# Reshaping a nanobody against an Oligoflexus response regulator

The nanobody covers a surface near the C-terminal end of its target, a response regulator from Oligoflexus sp., where a strand and its adjoining loops lie between two helices. Every structure and binding effect described here is computed, not measured.

Target sequence: MGRILAVDDSEVILAELQTILKKDGHEVFVAPNGAAGVAMAQQVAPLDVIITDFNMPEMNGVELTQAIKKDSRFSQTSIVMLTTENSTELRKQGLDAGVRVWIVKPVHGESLCKVIGKLLKPKAA

Starting nanobody: QVQLVESGGGLVQAGGSLRLSCAASGRTSSIQLMGWFRQAQGKEREFVATIDLLNGKTYYTNSVKGRFTISRDDATNTVYLQMNSLKPEDTAIYYCAASDFFIAGLLTTAAGYDYWGQGTQVTVSS

Backbone model:
Amino acid sequence: MGRILAVDDSEVILAELQTILKKDGHEVFVAPNGAAGVAMAQQVAPLDVIITDFNMPEMNGVELTQAIKKDSRFSQTSIVMLTTENSTELRKQGLDAGVRVWIVKPVHGESLCKVIGKLLKPKAA
Amino acid sequence: QVQLVESGGGLVQAGGSLRLSCAASGRTSSIQLMGWFRQAQGKEREFVATIDLLNGKTYYTNSVKGRFTISRDDATNTVYLQMNSLKPEDTAIYYCAASDFFIAGLLTTAAGYDYWGQGTQVTVSS
């Protein structure tokens, strides 16, 4: 159904996301850090959704969002922040950078799939 | 994983007041939004009011601004809807809604909320 990139420095989280999202019928790409995430996005474009962690060394999830949103190929790509951070200031920074959905870990797989489905709704609508 | 229980509905004369309560229980630490929707007979569920639990900002549909106030009690994970100057058109089943997710652009639509109460009837007689 959708083309999804998951970016997280935890191999366990990436494996879980891959399992959940593939079972829900999506094509899933993974990257272990922000820089690898940007490179993967460029390789596999187009993408419908990018799910990123906030806390990653060198390039955090907000910086990743900023880098992705500079490229017009991803103007319609929904950025989902999946993070342990629950501060008002960080959420504001993410939203200002172009994050569409803010999710505080842990997330139930069924709930995540529902949100992804909402984001994959048709273009002109 | 999260349960929402509404209370405070009932029958009231036009011009009167009611206060609705919504108590959240279960895994509530990740909830970012709590609010109220309503559904009149024969109509679709519509947004009434919501509060952003991280920053305290409140949002209202236009027809209730100045009459309804949403507030919260963080100690008890409870959200209130104070409804003043009630009108017959306010008659509806009022539903509490909550979300773990903050989805930009969906704060005032049902699609932005994952948890729902069973609803409480508010009837405003003329």

Numbering runs sequentially along each chain, not by an antibody scheme. Residues belong to the nanobody unless marked as the target's. Each design is made from, and compared with, the parent sequence, meaning the best one so far.

## Q32I, F101L and A111E

What happens with Q32I in CDR1 and F101L and A111E in CDR3?

Result: Predicted binding is greatly reduced, so the parent sequence stays. In it, Q32 hydrogen-bonds to target R91 and the backbone of target W102, while F101 rests against target I103, V107, S111 and V115. Isoleucine cannot make those bonds and leucine offers less surface, but the design cannot be placed reliably, so the cause is uncertain.

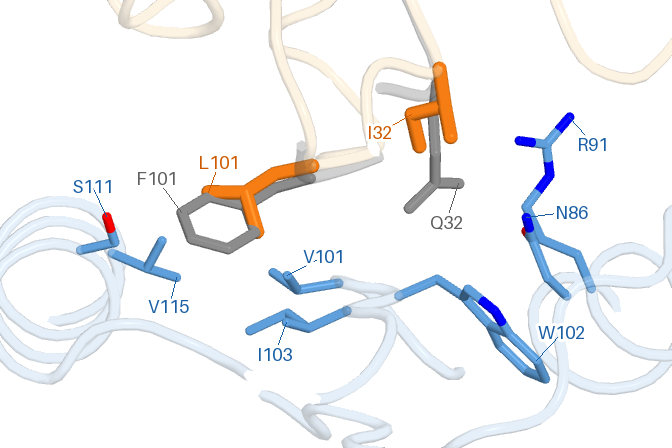
F101L and Q32I near target R91, W102 and I103, with old side chains gray, new ones orange and target residues blue. The close-ups each come from a single predicted structure, whose polar contacts are dashed; the discussion ignores those that don't recur across predictions.

## S30N and F102Y

How do S30N in CDR1 and F102Y in CDR3 fare?

Result: The design ranks better and becomes the parent sequence. S30 has no stable partner, whereas N30 touches target V104 and hydrogen-bonds to its backbone. Y102 preserves phenylalanine's packing against target R91 and L95 and its backbone pairing with target W102. The added bond may explain the gain, though neither replacement is tested alone.

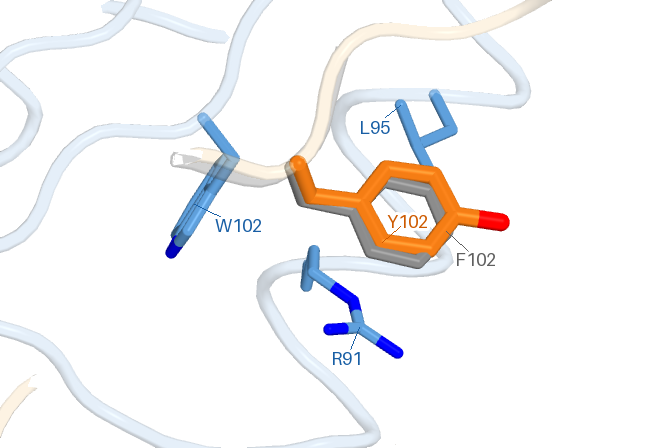
F102Y beside target R91, L95 and W102.

## R27L, Q32L and L54K

What follows from R27L and Q32L in CDR1 with L54K in CDR2?

Result: The predicted effect is strongly negative, and none is kept. L27 packs against target H108 and K54 against target N86 and T88. However, L32 lacks both of glutamine's hydrogen bonds, and the bonds from N30 and the position 54 backbone also disappear. These polar losses probably outweigh the new packing.

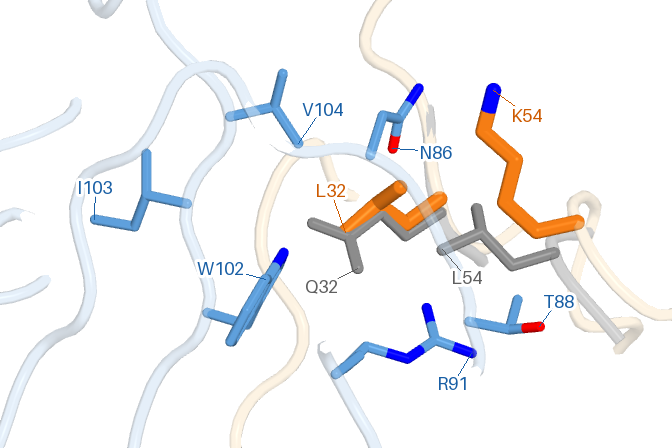
Q32L and L54K among target N86, T88, R91 and W102.

## F101Y, L106E and A111L

Do F101Y, L106E and A111L, all in CDR3, change predicted binding?

Result: Predicted binding is improved, and all three carry forward. Y101 packs against target V101, I103 and V115 and adds a hydrogen bond to target K118. E106 forms a salt bridge with target R100, which leucine only grazes. L111 keeps the backbone bond to target K118 and adds packing. Each plausibly suits these basic residues, which offer both a charged tip and a nonpolar stem.

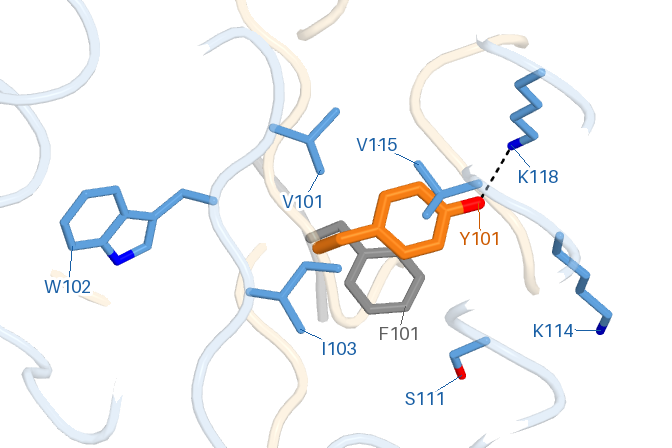
F101Y near target V101, I103, V115 and K118.

## L111Y, Y113D and Y115I

What do the CDR3 replacements L111Y, Y113D and Y115I do?

Result: They are predicted to impair binding and are dropped. The backbones of L111 and Y113 bond to target K118, and Y115 bonds to target S111. Afterwards, Y111 and I115 make no lasting contact and D113 only brushes target K114, suggesting a looser hold on this helix.

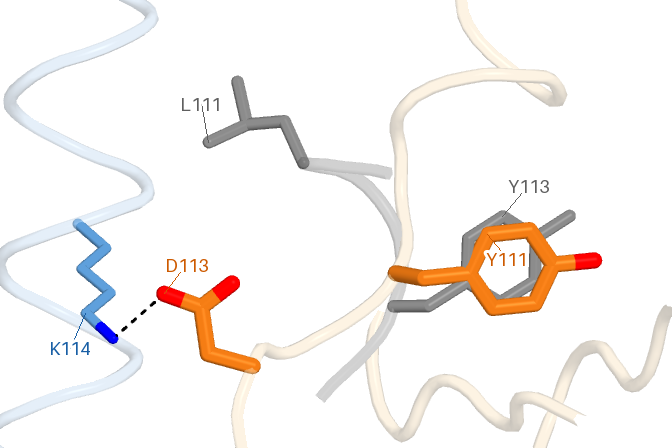
Y113D and L111Y near target K114, with the old binder laid onto the new pose.

## N55D, A104P and E106R

How does N55D in CDR2 combine with A104P and E106R in CDR3?

Result: The design ranks far worse, leaving the parent sequence in place. D55 gains a salt bridge with target R91. P104 touches target L95 but, lacking an amide hydrogen, loses alanine's backbone pairing with target R100. R106 puts a positive charge beside that same arginine in place of a salt bridge. Either loss could be costly.

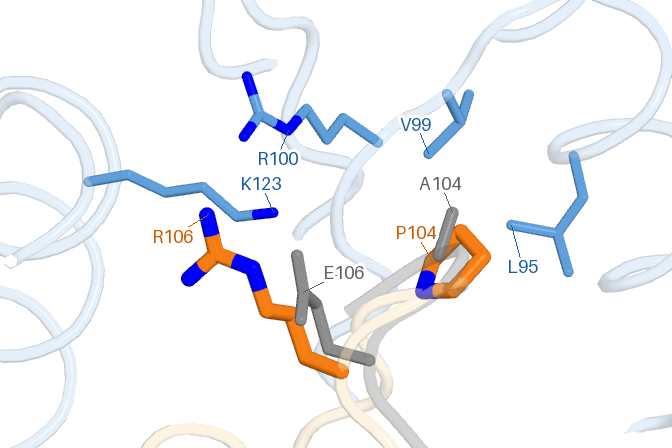
A104P and E106R near target L95 and R100.

## R27N, D100N and I103M

What is the effect of R27N in CDR1 with D100N and I103M in CDR3?

Result: The set is predicted to be harmless but brings no gain, so it is not adopted. N27 loses arginine's hydrogen bond and packing with target H108, and N100 loses aspartate's bond to target S111. M103 stays against target V101, trading target R100 and V115 for target K118. The lost bonds appear dispensable here.

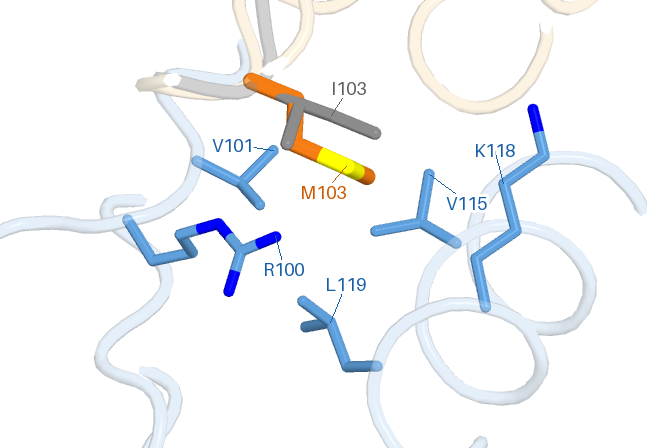
I103M among target R100, V101, V115 and K118.

## S29F and T58L

Do S29F in CDR1 and T58L in CDR2 make a difference?

Result: Predicted binding is essentially unchanged, as is the parent sequence. Neither original residue holds the target. F29 now lies against target P106 and H108, while L58 remains uninvolved. D114 loses its salt bridge with target K118, which may offset the added packing.

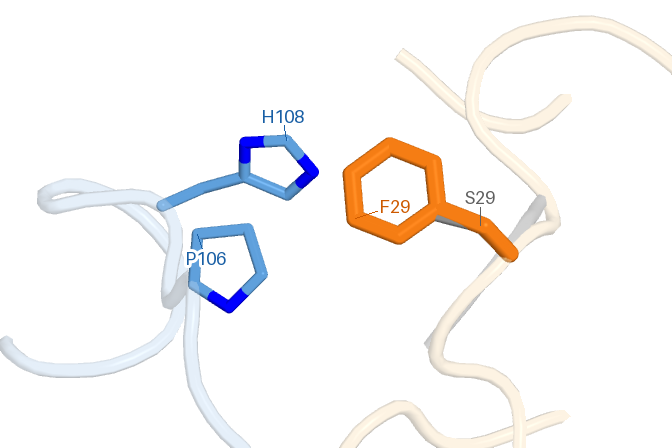
S29F beside target P106 and H108.

## Q32Y and E106Y

How do tyrosines fare at Q32 in CDR1 and E106 in CDR3?

Result: The pair is predicted to be very harmful and is discarded. Y32 packs against target V104 but abandons the bonds to target R91 and W102. Y106 hydrogen-bonds to target R100 without supplying a complementary charge. Aromatic bulk seems a poor exchange for these polar contacts.

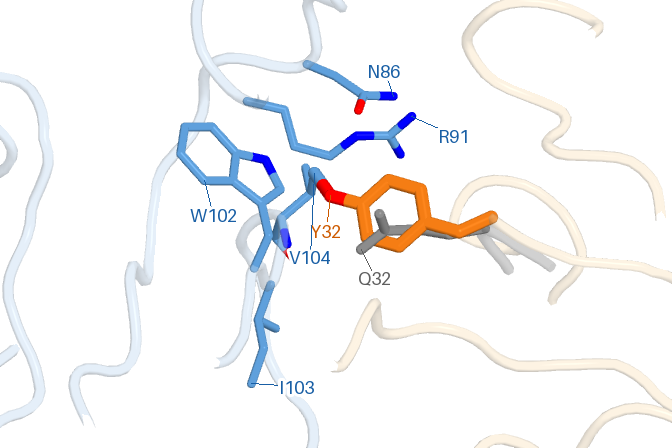
Q32Y near target R91, W102 and V104.

## L54F and E106G

What happens with L54F in CDR2 and E106G in CDR3?

Result: The predicted effect is negative, so neither is retained. L54 fits against target N86, S87, T88 and R91, whereas F54 touches target N86 and V104. Q32 loses both hydrogen bonds, perhaps displaced by the ring. Glycine also removes the salt bridge to target R100.

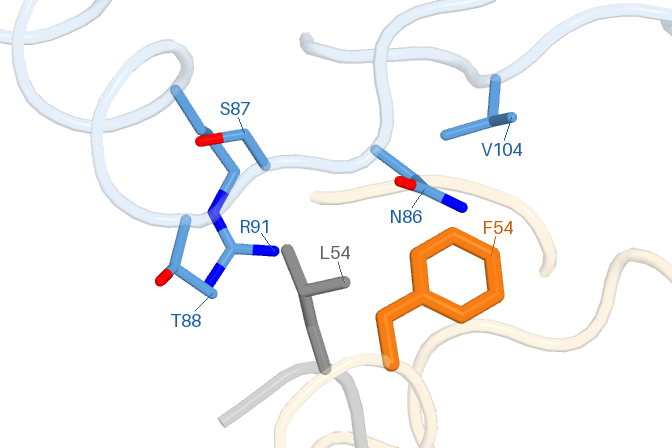
L54F among target N86, S87, T88, R91 and V104.

## Y102N, L111Y and Y113V

How does CDR3 respond to Y102N, L111Y and Y113V?

Result: The design ranks far worse and is set aside. In the parent sequence, Y102 covers target R91 and L95, while L111 and Y113 hold target K118. No dependable pose emerges for the new design, so disruption of those contacts is only an inference.

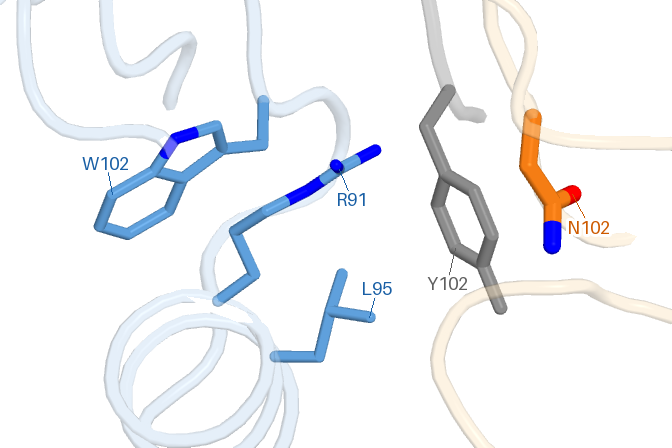
Y102N near target R91, L95 and W102.

## Y101V, Y102N and Y113D

What comes of Y101V, Y102N and Y113D in CDR3?

Result: Predicted binding is sharply reduced, and the parent sequence stands. The nanobody shifts, and V101 and N102 only skim the surface. The bond from position 101 to target K118 and the backbone pairing with target W102 both vanish. D113 gains a salt bridge with target K114, apparently too little to make up for two rings.

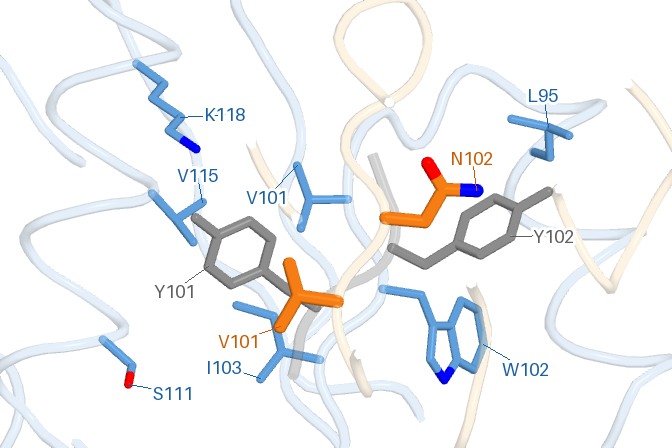
Y101V and Y102N near target L95, W102, I103 and V115.

## N30R, Y102V and I103T

How does N30R in CDR1 fare alongside Y102V and I103T in CDR3?

Result: They are predicted to impair binding severely and are not kept. N30 bonds to the backbone of target V104 and P106, and I103 packs against target R100, V101 and V115. The design has no trustworthy pose, but losing the ring at 102 and adding polarity at 103 could weaken the nonpolar core.

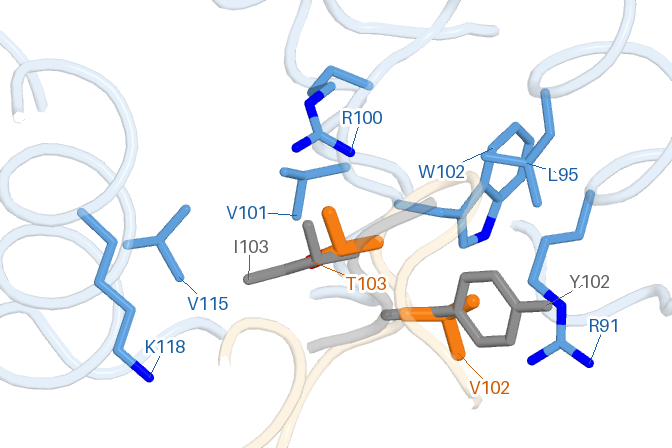
Y102V and I103T near target R91, L95, V101 and V115.

## L107A, A110E and D114N

What do L107A, A110E and D114N in CDR3 do?

Result: The set is predicted to be helpful and gives a new parent sequence. Position 107 has no steady partner either way, and E110 only grazes target K118. N114 exchanges a salt bridge with that lysine for a hydrogen bond to target S111, against which Y101 now packs too. These modest changes do not clearly explain the gain.

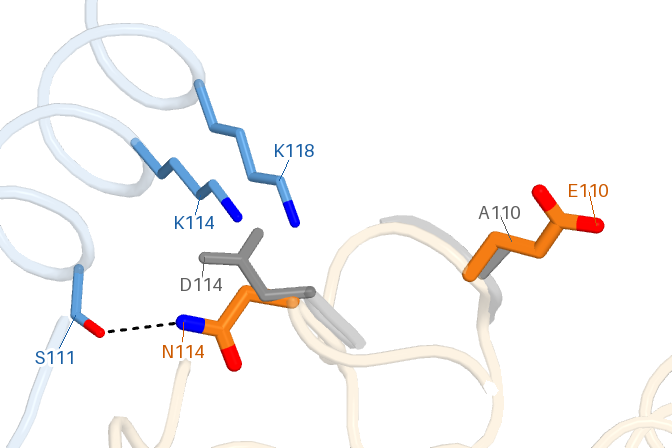
D114N and A110E near target S111, K114 and K118.

## D52L, Y102T and A104G

What follows from D52L in CDR2 with Y102T and A104G in CDR3?

Result: The design ranks far worse and is dropped. Leucine cannot reproduce the D52 salt bridge with target R91, threonine lacks the ring of Y102, and glycine may loosen the backbone that pairs with target R100. With the placement uncertain, these remain possible explanations.

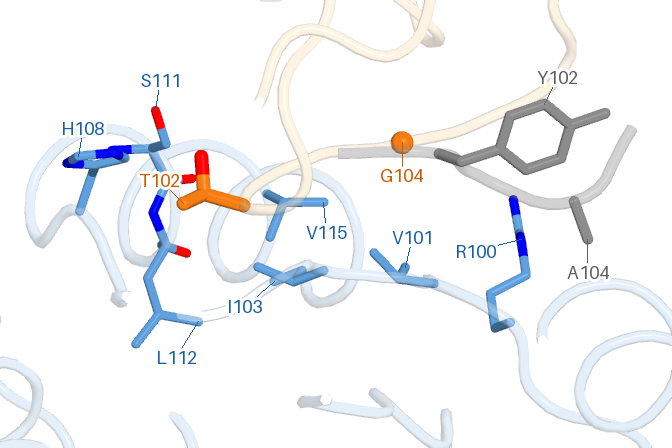
Y102T and A104G with target R100, V101 and I103, the variant laid onto the earlier design's pose.

## N55D, Y101F and A107L

How does N55D in CDR2 combine with Y101F and A107L in CDR3?

Result: Predicted binding is reduced, so the parent sequence stays. D55 trades packing against target T88 for a salt bridge with target R91, and L107 stays out of contact. F101 still packs but cannot hydrogen-bond to target K118, and Y115 loses its bond to target S111. This is consistent with a useful hydroxyl at 101, without isolating it.

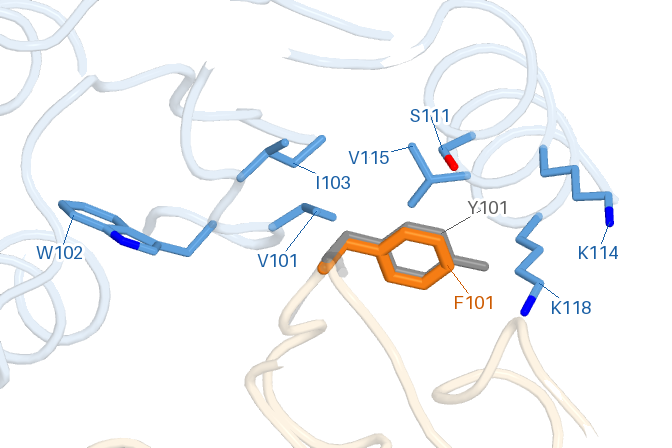
Y101F near target I103, S111, V115 and K118.

## The best design and what the target favors

The best design carries S30N, F101Y, F102Y, L106E, L107A, A110E, A111L and D114N. It ranks far better than the starting nanobody, and its interface is predicted with confidence.

Best sequence: QVQLVESGGGLVQAGGSLRLSCAASGRTSNIQLMGWFRQAQGKEREFVATIDLLNGKTYYTNSVKGRFTISRDDATNTVYLQMNSLKPEDTAIYYCAASDYYIAGEATTELGYNYWGQGTQVTVSS

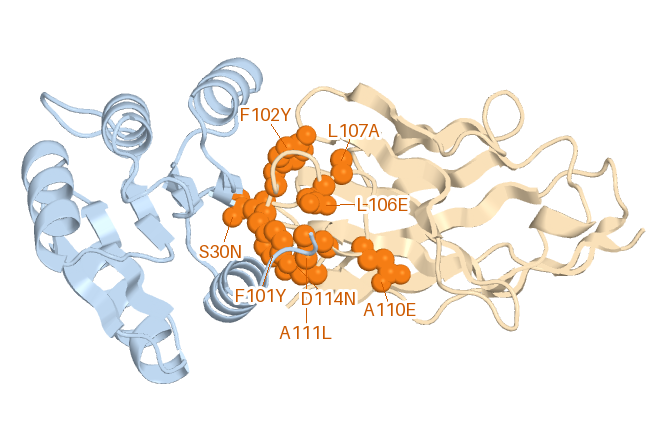
The whole final complex, with the target pale blue, the binder pale orange and side chains that differ from the start as orange spheres.

The predictions favor an aromatic core in CDR3: Y101 against target I103 and V115, and Y102 against target R91 and L95. Beside them, a nonpolar residue at 103 covers target V101, and the backbones of Y102 and A104 pair with target W102 and R100.

Around this core, they favor amides at N30 and Q32 to bond with the target backbone, and acids at D52 and E106 facing target R91 and R100. L54 fits the target's N86 to R91 stretch, L111 and Y113 hold target K118, and N114 and Y115 bond to target S111.

The predictions disfavor small residues at 102, nonpolar or aromatic residues at 32, proline or glycine at 104, and loss of the acid at 106. Extra salt bridges from 55 or 113 do not rescue the designs that carry them. Because replacements are always tested in groups, each preference is an inference from combined effects.